Fitting a minibinder around a glutaredoxin domain's loop methionine

A methionine sits in a surface loop of our target, a glutaredoxin domain-containing protein from Pseudomonadota, offering a flexible, greasy side chain to a 90-residue minibinder. Every structure and binding effect described here is computed, and none has been measured.

The target sequence is: MNAPGAPVSATPLRSLLGLVTAVVVGSAAVQGFQWWSRERLGAQVAAVARPGDIHMIASVTCIYCAAARAWFDENRVPFTECLIERDATCAAKYNALMAPGTPVMLVRGQRLLGFNAQAIADALERRPPLQPQPTT

The starting binder is: GKILSLEELLKYLKKLQKLIYEYAKKNGFEFNFDPEESKRQEKFYAKKLQKNPDLQRRFVRMVKRFLGTDLSYDDLDEYMYFMEEVYKAA

Predicted complex (target, then binder):
């Protein structure tokens, strides 16, 4: 009765509780940073984007097209959209691009293969507006 | 000038699509990938390039340059303008 073995692993409940807490905190921090980054970029894009600058080639079943649309709407970013299932000109343009999937963003004549708010902001900075800048 | 076989052109097109896919993933682009459409596009473009030696030479030069560098968004834009030109070619 006096042969103690090496200590076995600590209580699994404490380790599990610590792991769960770390995952929850880490997940909340990542979600908060992603939200803040999207809000900041939304303000940047809305300030410089003009009607006609952004066109989205989309698909009816495209989850990331819906996410992009929601982002444009939330931030009041002007955009146009076509659906490859409903518009033959849209489908032809999509087919011409060898894109990895939908959406494809056309930003001041620059083509982006997917949705990325930072990439949209960068594309707007690289090229002048497609419409003349108003003077006030 | 030099004319590549259909099989050689398909090989270049697969390399290009892999580079573009990896660039998009690395740079946080969100998209719904369609692998069957990608295969159909490779076959379509390979046939177009086989018929157009000038476009074929420009295509190969572009792909070789992309393989030697980290891609930028200017490279992506160049790629898409060029592939649209190939699509419209007779």

That methionine is the target's M98, and side chains from binder helices 1, 2 and 4 gather around it. A binder loop runs past the target's P100, T102 and F115, while helix 4 also reaches the target's R111. Each round makes substitutions in the current lead, the best binder so far.

What does L13K+D34N+M80I do to binding? It is predicted to impair it severely. In helix 1, L13 rests against the target's M98, a contact lysine does not keep. In helix 4, M80 touches the target's R111 and L113, but isoleucine reaches only R111. The loop's new N34 gains a backbone hydrogen bond with the target's P100. Lost hydrophobic packing probably outweighs that bond, though no single substitution can be blamed. The starting design stays.

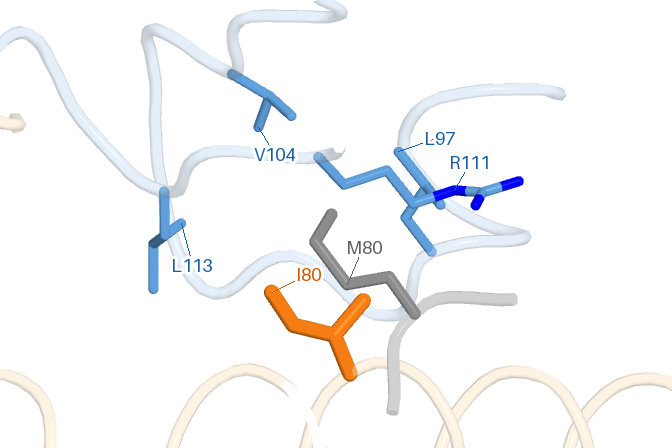
M80I beside the target's R111 and L113, with the old side chain in gray, the new one in orange and target residues in blue. Each close-up shows one of several predicted models, with close polar atoms joined by dashes; the discussion ignores those that don't recur across predictions.

Does G28D+F31N+E84Y give the target a stronger partner? No, a far weaker one is predicted. In the current lead, G28's backbone bonds to the target's N116, F31 lies on the target's P100 and G101, and E84 in helix 4 forms a salt bridge with the target's R111. The variant cannot be placed reliably on the target, so its new contacts are unknown, and it is dropped.

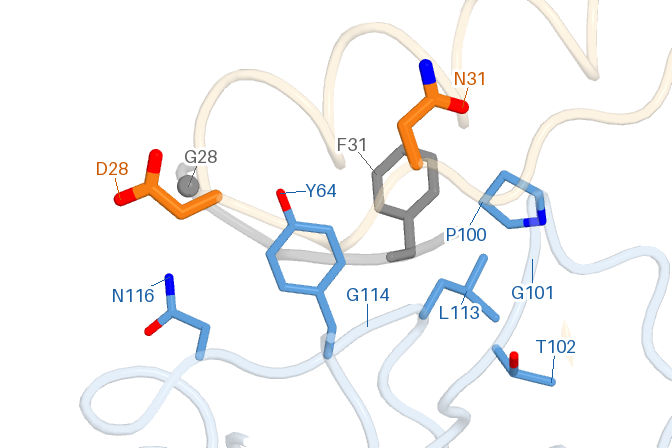
F31N and G28D laid onto the earlier design's pose, near the target's P100, G101 and N116.

Would F29E be a gain or a loss? A predicted loss. The binder's loop residue F29 spreads across the target's L113, G114, N116 and A119. Glutamate keeps only N116, and the neighboring G28 loses its backbone bond to that residue. A negative charge may sit poorly on this partly nonpolar patch, so phenylalanine stays.

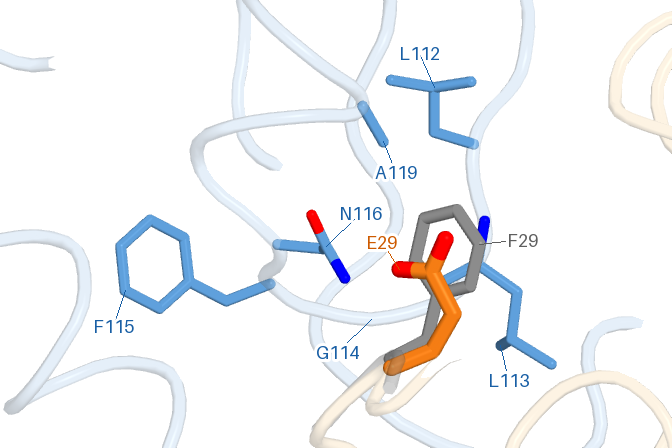
F29E with the target's L113, G114, N116 and A119.

How does binding respond to F29K+E37D+D74E? It is essentially unchanged in the prediction, and the current lead stands. K29 makes no lasting target contact, position 37 in helix 2 only grazes the target, and position 74 in helix 4 has no stable contact either way. The salt bridge to the target's R111 passes from the binder's E84 to D77. Losing the ring at 29 is tolerable here, suggesting that glutamate itself is the trouble in F29E, although the accompanying substitutions could be compensating.

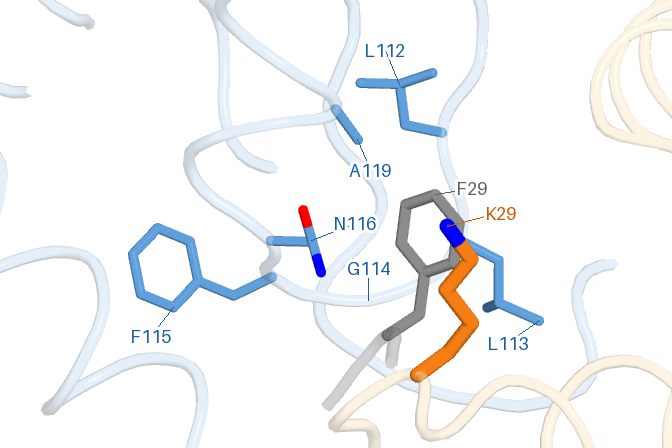
F29K with the target's L113, N116 and A119.

Does N32Q make the binder a stronger partner? No, the model gives an equivalent one. Both amides touch the target's C62 and keep the binder loop's backbone pairing with the target's T102. The longer glutamine also bonds to the backbone of the target's I63, and helix 4 picks up polar contacts. These additions bring no clear benefit, and N32 remains.

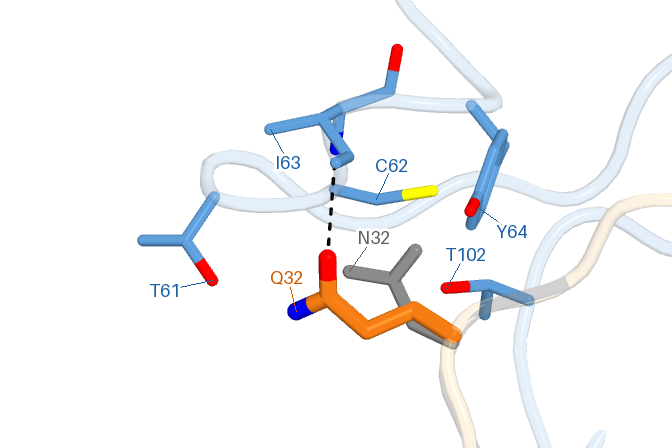
N32Q among the target's C62, I63 and T102.

Is Y45V a gain or a loss for binding? A large predicted loss. From helix 2, Y45 lies against the target's M98 and hydrogen-bonds to the backbone of its N95 and A96. Valine, short and without a hydroxyl, makes neither bond and only brushes M98, while the binder's L13 loses that methionine too. Tyrosine seems to supply reach, packing and polarity together, and it is kept.

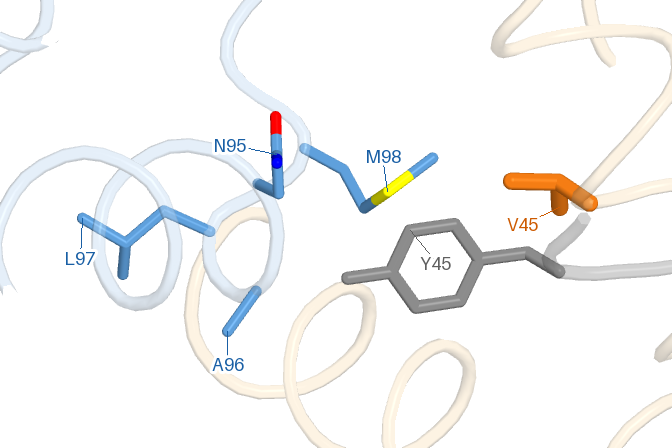
Y45V beside the target's N95, A96 and M98.

What is the effect of M83R? Predicted binding is impaired, so the substitution is discarded. Like methionine, arginine at this helix 4 position touches the target's M98, and it adds bonds to the backbone of the target's L97 and M98. But the binder's L13, Q17 and Y79 all lose their contacts with M98. The long, charged side chain appears to make its own bonds at its neighbors' expense.

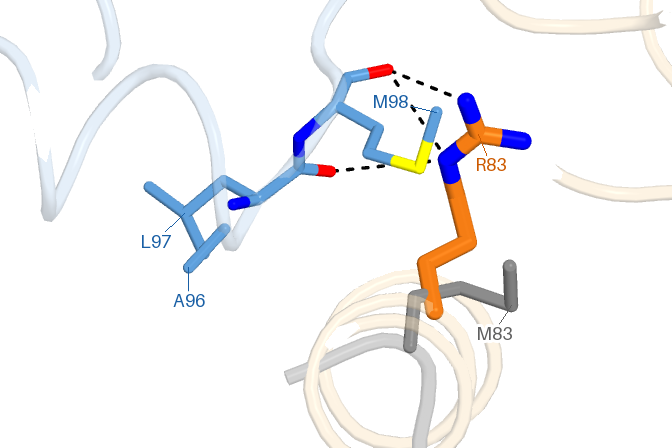
M83R next to the target's A96, L97 and M98.

Does the target get a stronger partner from Y73I? Yes, a stronger one is predicted. Tyrosine at this helix 4 position touches and hydrogen-bonds to the target's R126, whereas isoleucine settles against the target's L112. The binder's F31 also reaches the target's L113, D77 pairs with the target's R111, and E84 gains a backbone bond with the target's A96, though F29 leaves the target's G114. A compact hydrophobic side chain may let the helix seat better against the target's strand. This variant becomes the current lead.

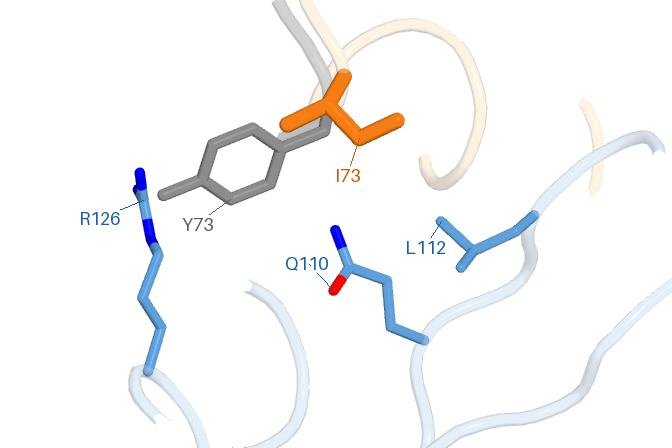
Y73I with the target's Q110, L112 and R126.

Would Q17R+E37D+M83F be a gain or a loss? A loss, by the prediction, and none of it is carried forward. Binder positions 17 and 83 still touch the target's M98, R17 additionally reaches its P100, and position 37 remains peripheral. The binder's N32 loses a bond to the backbone of the target's I63. Crowding around M98 is possible, but the contacts offer no clear explanation.

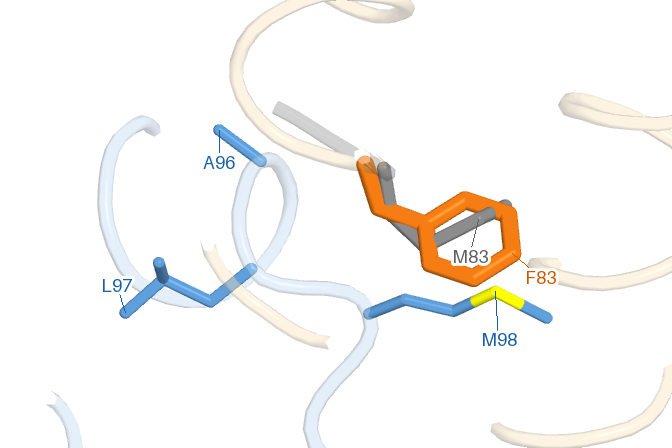
M83F next to the target's A96, L97 and M98.

What happens to binding with L13T+E30S+F31L? It is predicted to suffer badly, leaving the current lead in place. The original L13 meets the target's M98, E30 leans on the target's Y64 and pairs backbones with its F115, and F31 spans the target's P100 and L113. Each replacement is smaller, so packing may be lost, but the model finds no dependable arrangement in which to check.

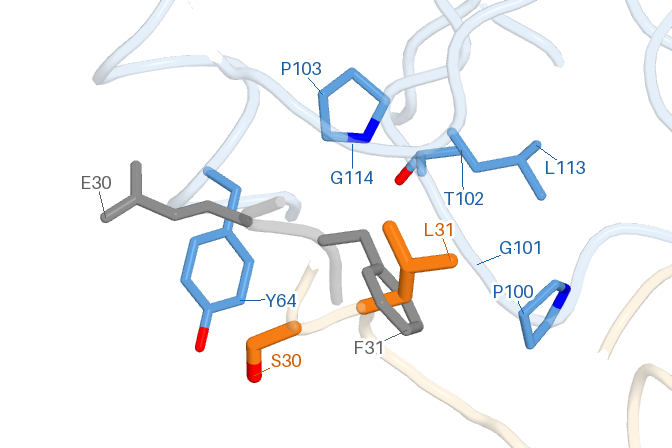
F31L and E30S laid onto the earlier design's pose, near the target's Y64, P100 and L113.

Does N32W produce a stronger partner than the current lead? No, a weaker one is expected, and it is set aside. The binder's N32 now touches the target's C62 and bonds to the backbone of its I63 and Y64. Tryptophan preserves the backbone pairing with the target's T102 but leaves C62 and merely rests against I63 and Y64. This spot seems to prefer an amide's hydrogen bonds to aromatic bulk.

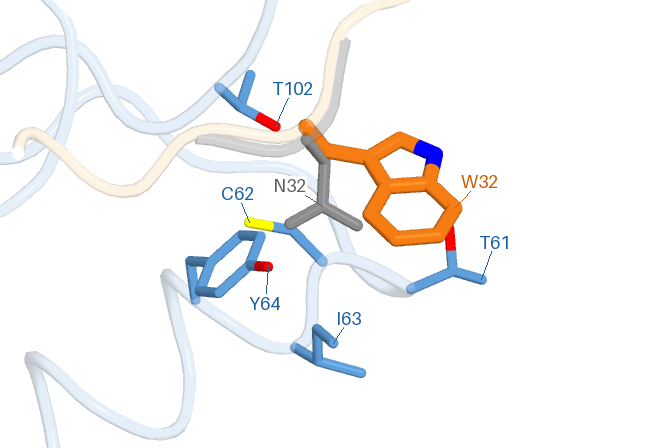
N32W among the target's C62, I63, Y64 and T102.

Is Y79I a gain or a loss? A computed loss. Y79 in helix 4 both touches the target's M98 and hydrogen-bonds to its backbone, while isoleucine holds no stable contact. New packing from the binder's L16 on M98, and F29 on the target's G114, apparently cannot replace the tyrosine's reach and hydroxyl. Y79 stays.

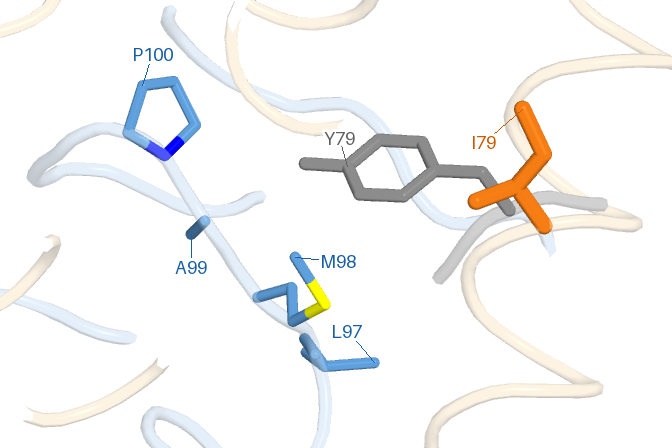
Y79I beside the target's L97, M98, A99 and P100.

How does F29H+N32Q+E42R affect binding? Predicted binding improves, and all three substitutions enter the current lead. Histidine gives up phenylalanine's packing on the target's L113 and A119, keeps N116, and hydrogen-bonds to the L113 backbone. Q32 retains the contacts with the target's C62, I63 and T102 but not the bond to Y64. Position 42 in helix 2 has no persistent target contact before or after. The histidine bond is a plausible contributor, since N32Q alone is neutral in the starting design, but this round cannot separate the three.

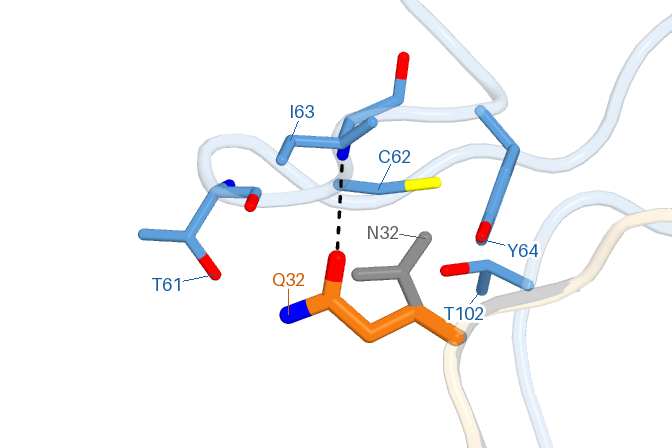
N32Q with the target's C62, I63, Y64 and T102.

Does Y81S give the target a stronger partner? No, a roughly equal one in the model. Y81 in helix 4 lies against the target's R111, which serine hardly reaches. That packing seems dispensable, perhaps because the binder's D77, M80 and E84 also engage the arginine. The current lead keeps its tyrosine.

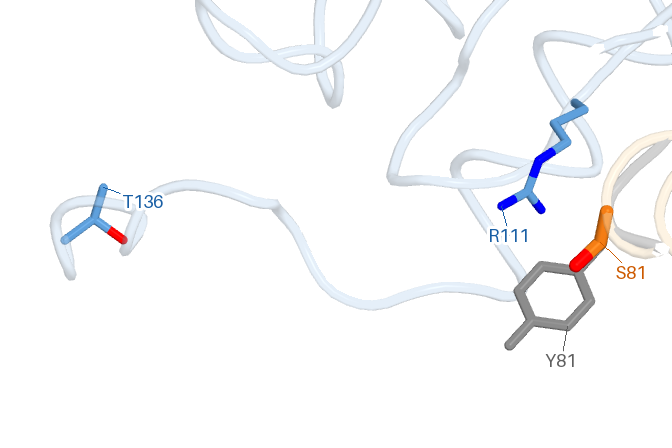
Y81S with the target's R111 and T136.

Would Q32R+F33Y+Y45L be a gain or a loss? A heavy predicted loss, so the variant is dropped. R32 keeps the backbone pairing with the target's T102 but trades the target's C62 and I63 for a bond to its T61. Y33 sits on the target's P100 as phenylalanine does. L45 touches the target's M98 without tyrosine's bonds to N95 and A96, and the binder's L13, Q17 and Y79 lose M98 even as Q41 and F44 make new contacts with it. The resemblance to Y45V points toward position 45, though the other substitutions may contribute.

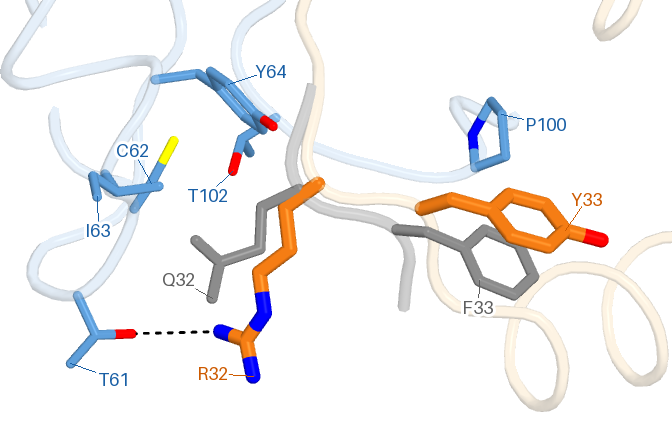
Q32R and F33Y near the target's T61, C62, P100 and T102.

What does K15E do to binding? It leaves predicted binding about the same and is not adopted. Neither lysine nor glutamate at this helix 1 position stays in contact with the target, which probably explains why reversing the charge matters so little.

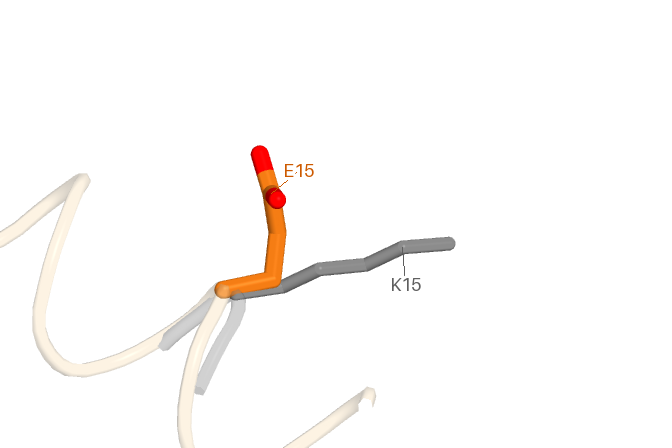
K15E on the binder, with no target residue close enough to be drawn.

The best design overall carries F29H+N32Q+E42R+Y73I. It is predicted to bind far better than the starting design, and its interface is modelled with confidence.

Its sequence is: GKILSLEELLKYLKKLQKLIYEYAKKNGHEFQFDPEESKRQRKFYAKKLQKNPDLQRRFVRMVKRFLGTDLSIDDLDEYMYFMEEVYKAA

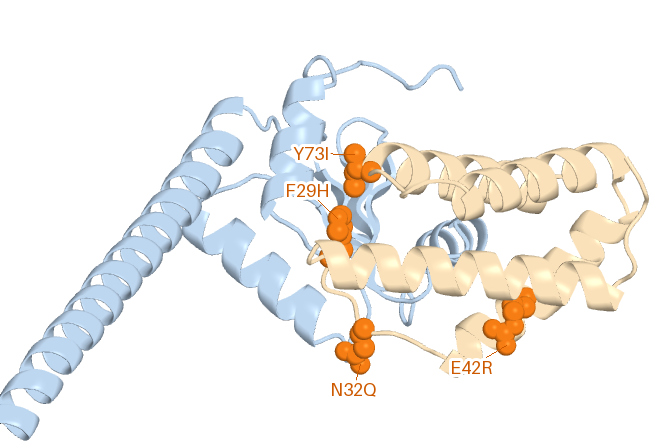
The whole final complex, with the target in pale blue, the binder in pale orange and the side chains that differ from the start as orange spheres.

The predictions favor a binder that surrounds the target's M98 with uncharged side chains, here L13, Q17, Q41, Y45, Y79 and M83. Tyrosines at binder positions 45 and 79 have the clearest support, each combining packing on the methionine with hydrogen bonding to the target's backbone. Shorter aliphatic replacements at those positions are disfavored, as is arginine at 83.

In the binder's loop, the favored design pairs backbones with the target's P100, T102 and F115. Position 32 does better with an amide than with tryptophan, and position 29 accommodates histidine but fares poorly with glutamate. F31 looks worth keeping, although it is only ever changed alongside other residues.

Along helix 4, the predictions prefer isoleucine to tyrosine at 73, against the target's L112. The best design continues that hydrophobic face with L76 and M80 and sets the acidic D77 and E84 beside the target's R111. Binder positions 15 and 81 appear to leave room for variation, while substitutions that pull several side chains away from the target's M98 are best avoided, even when they add hydrogen bonds of their own.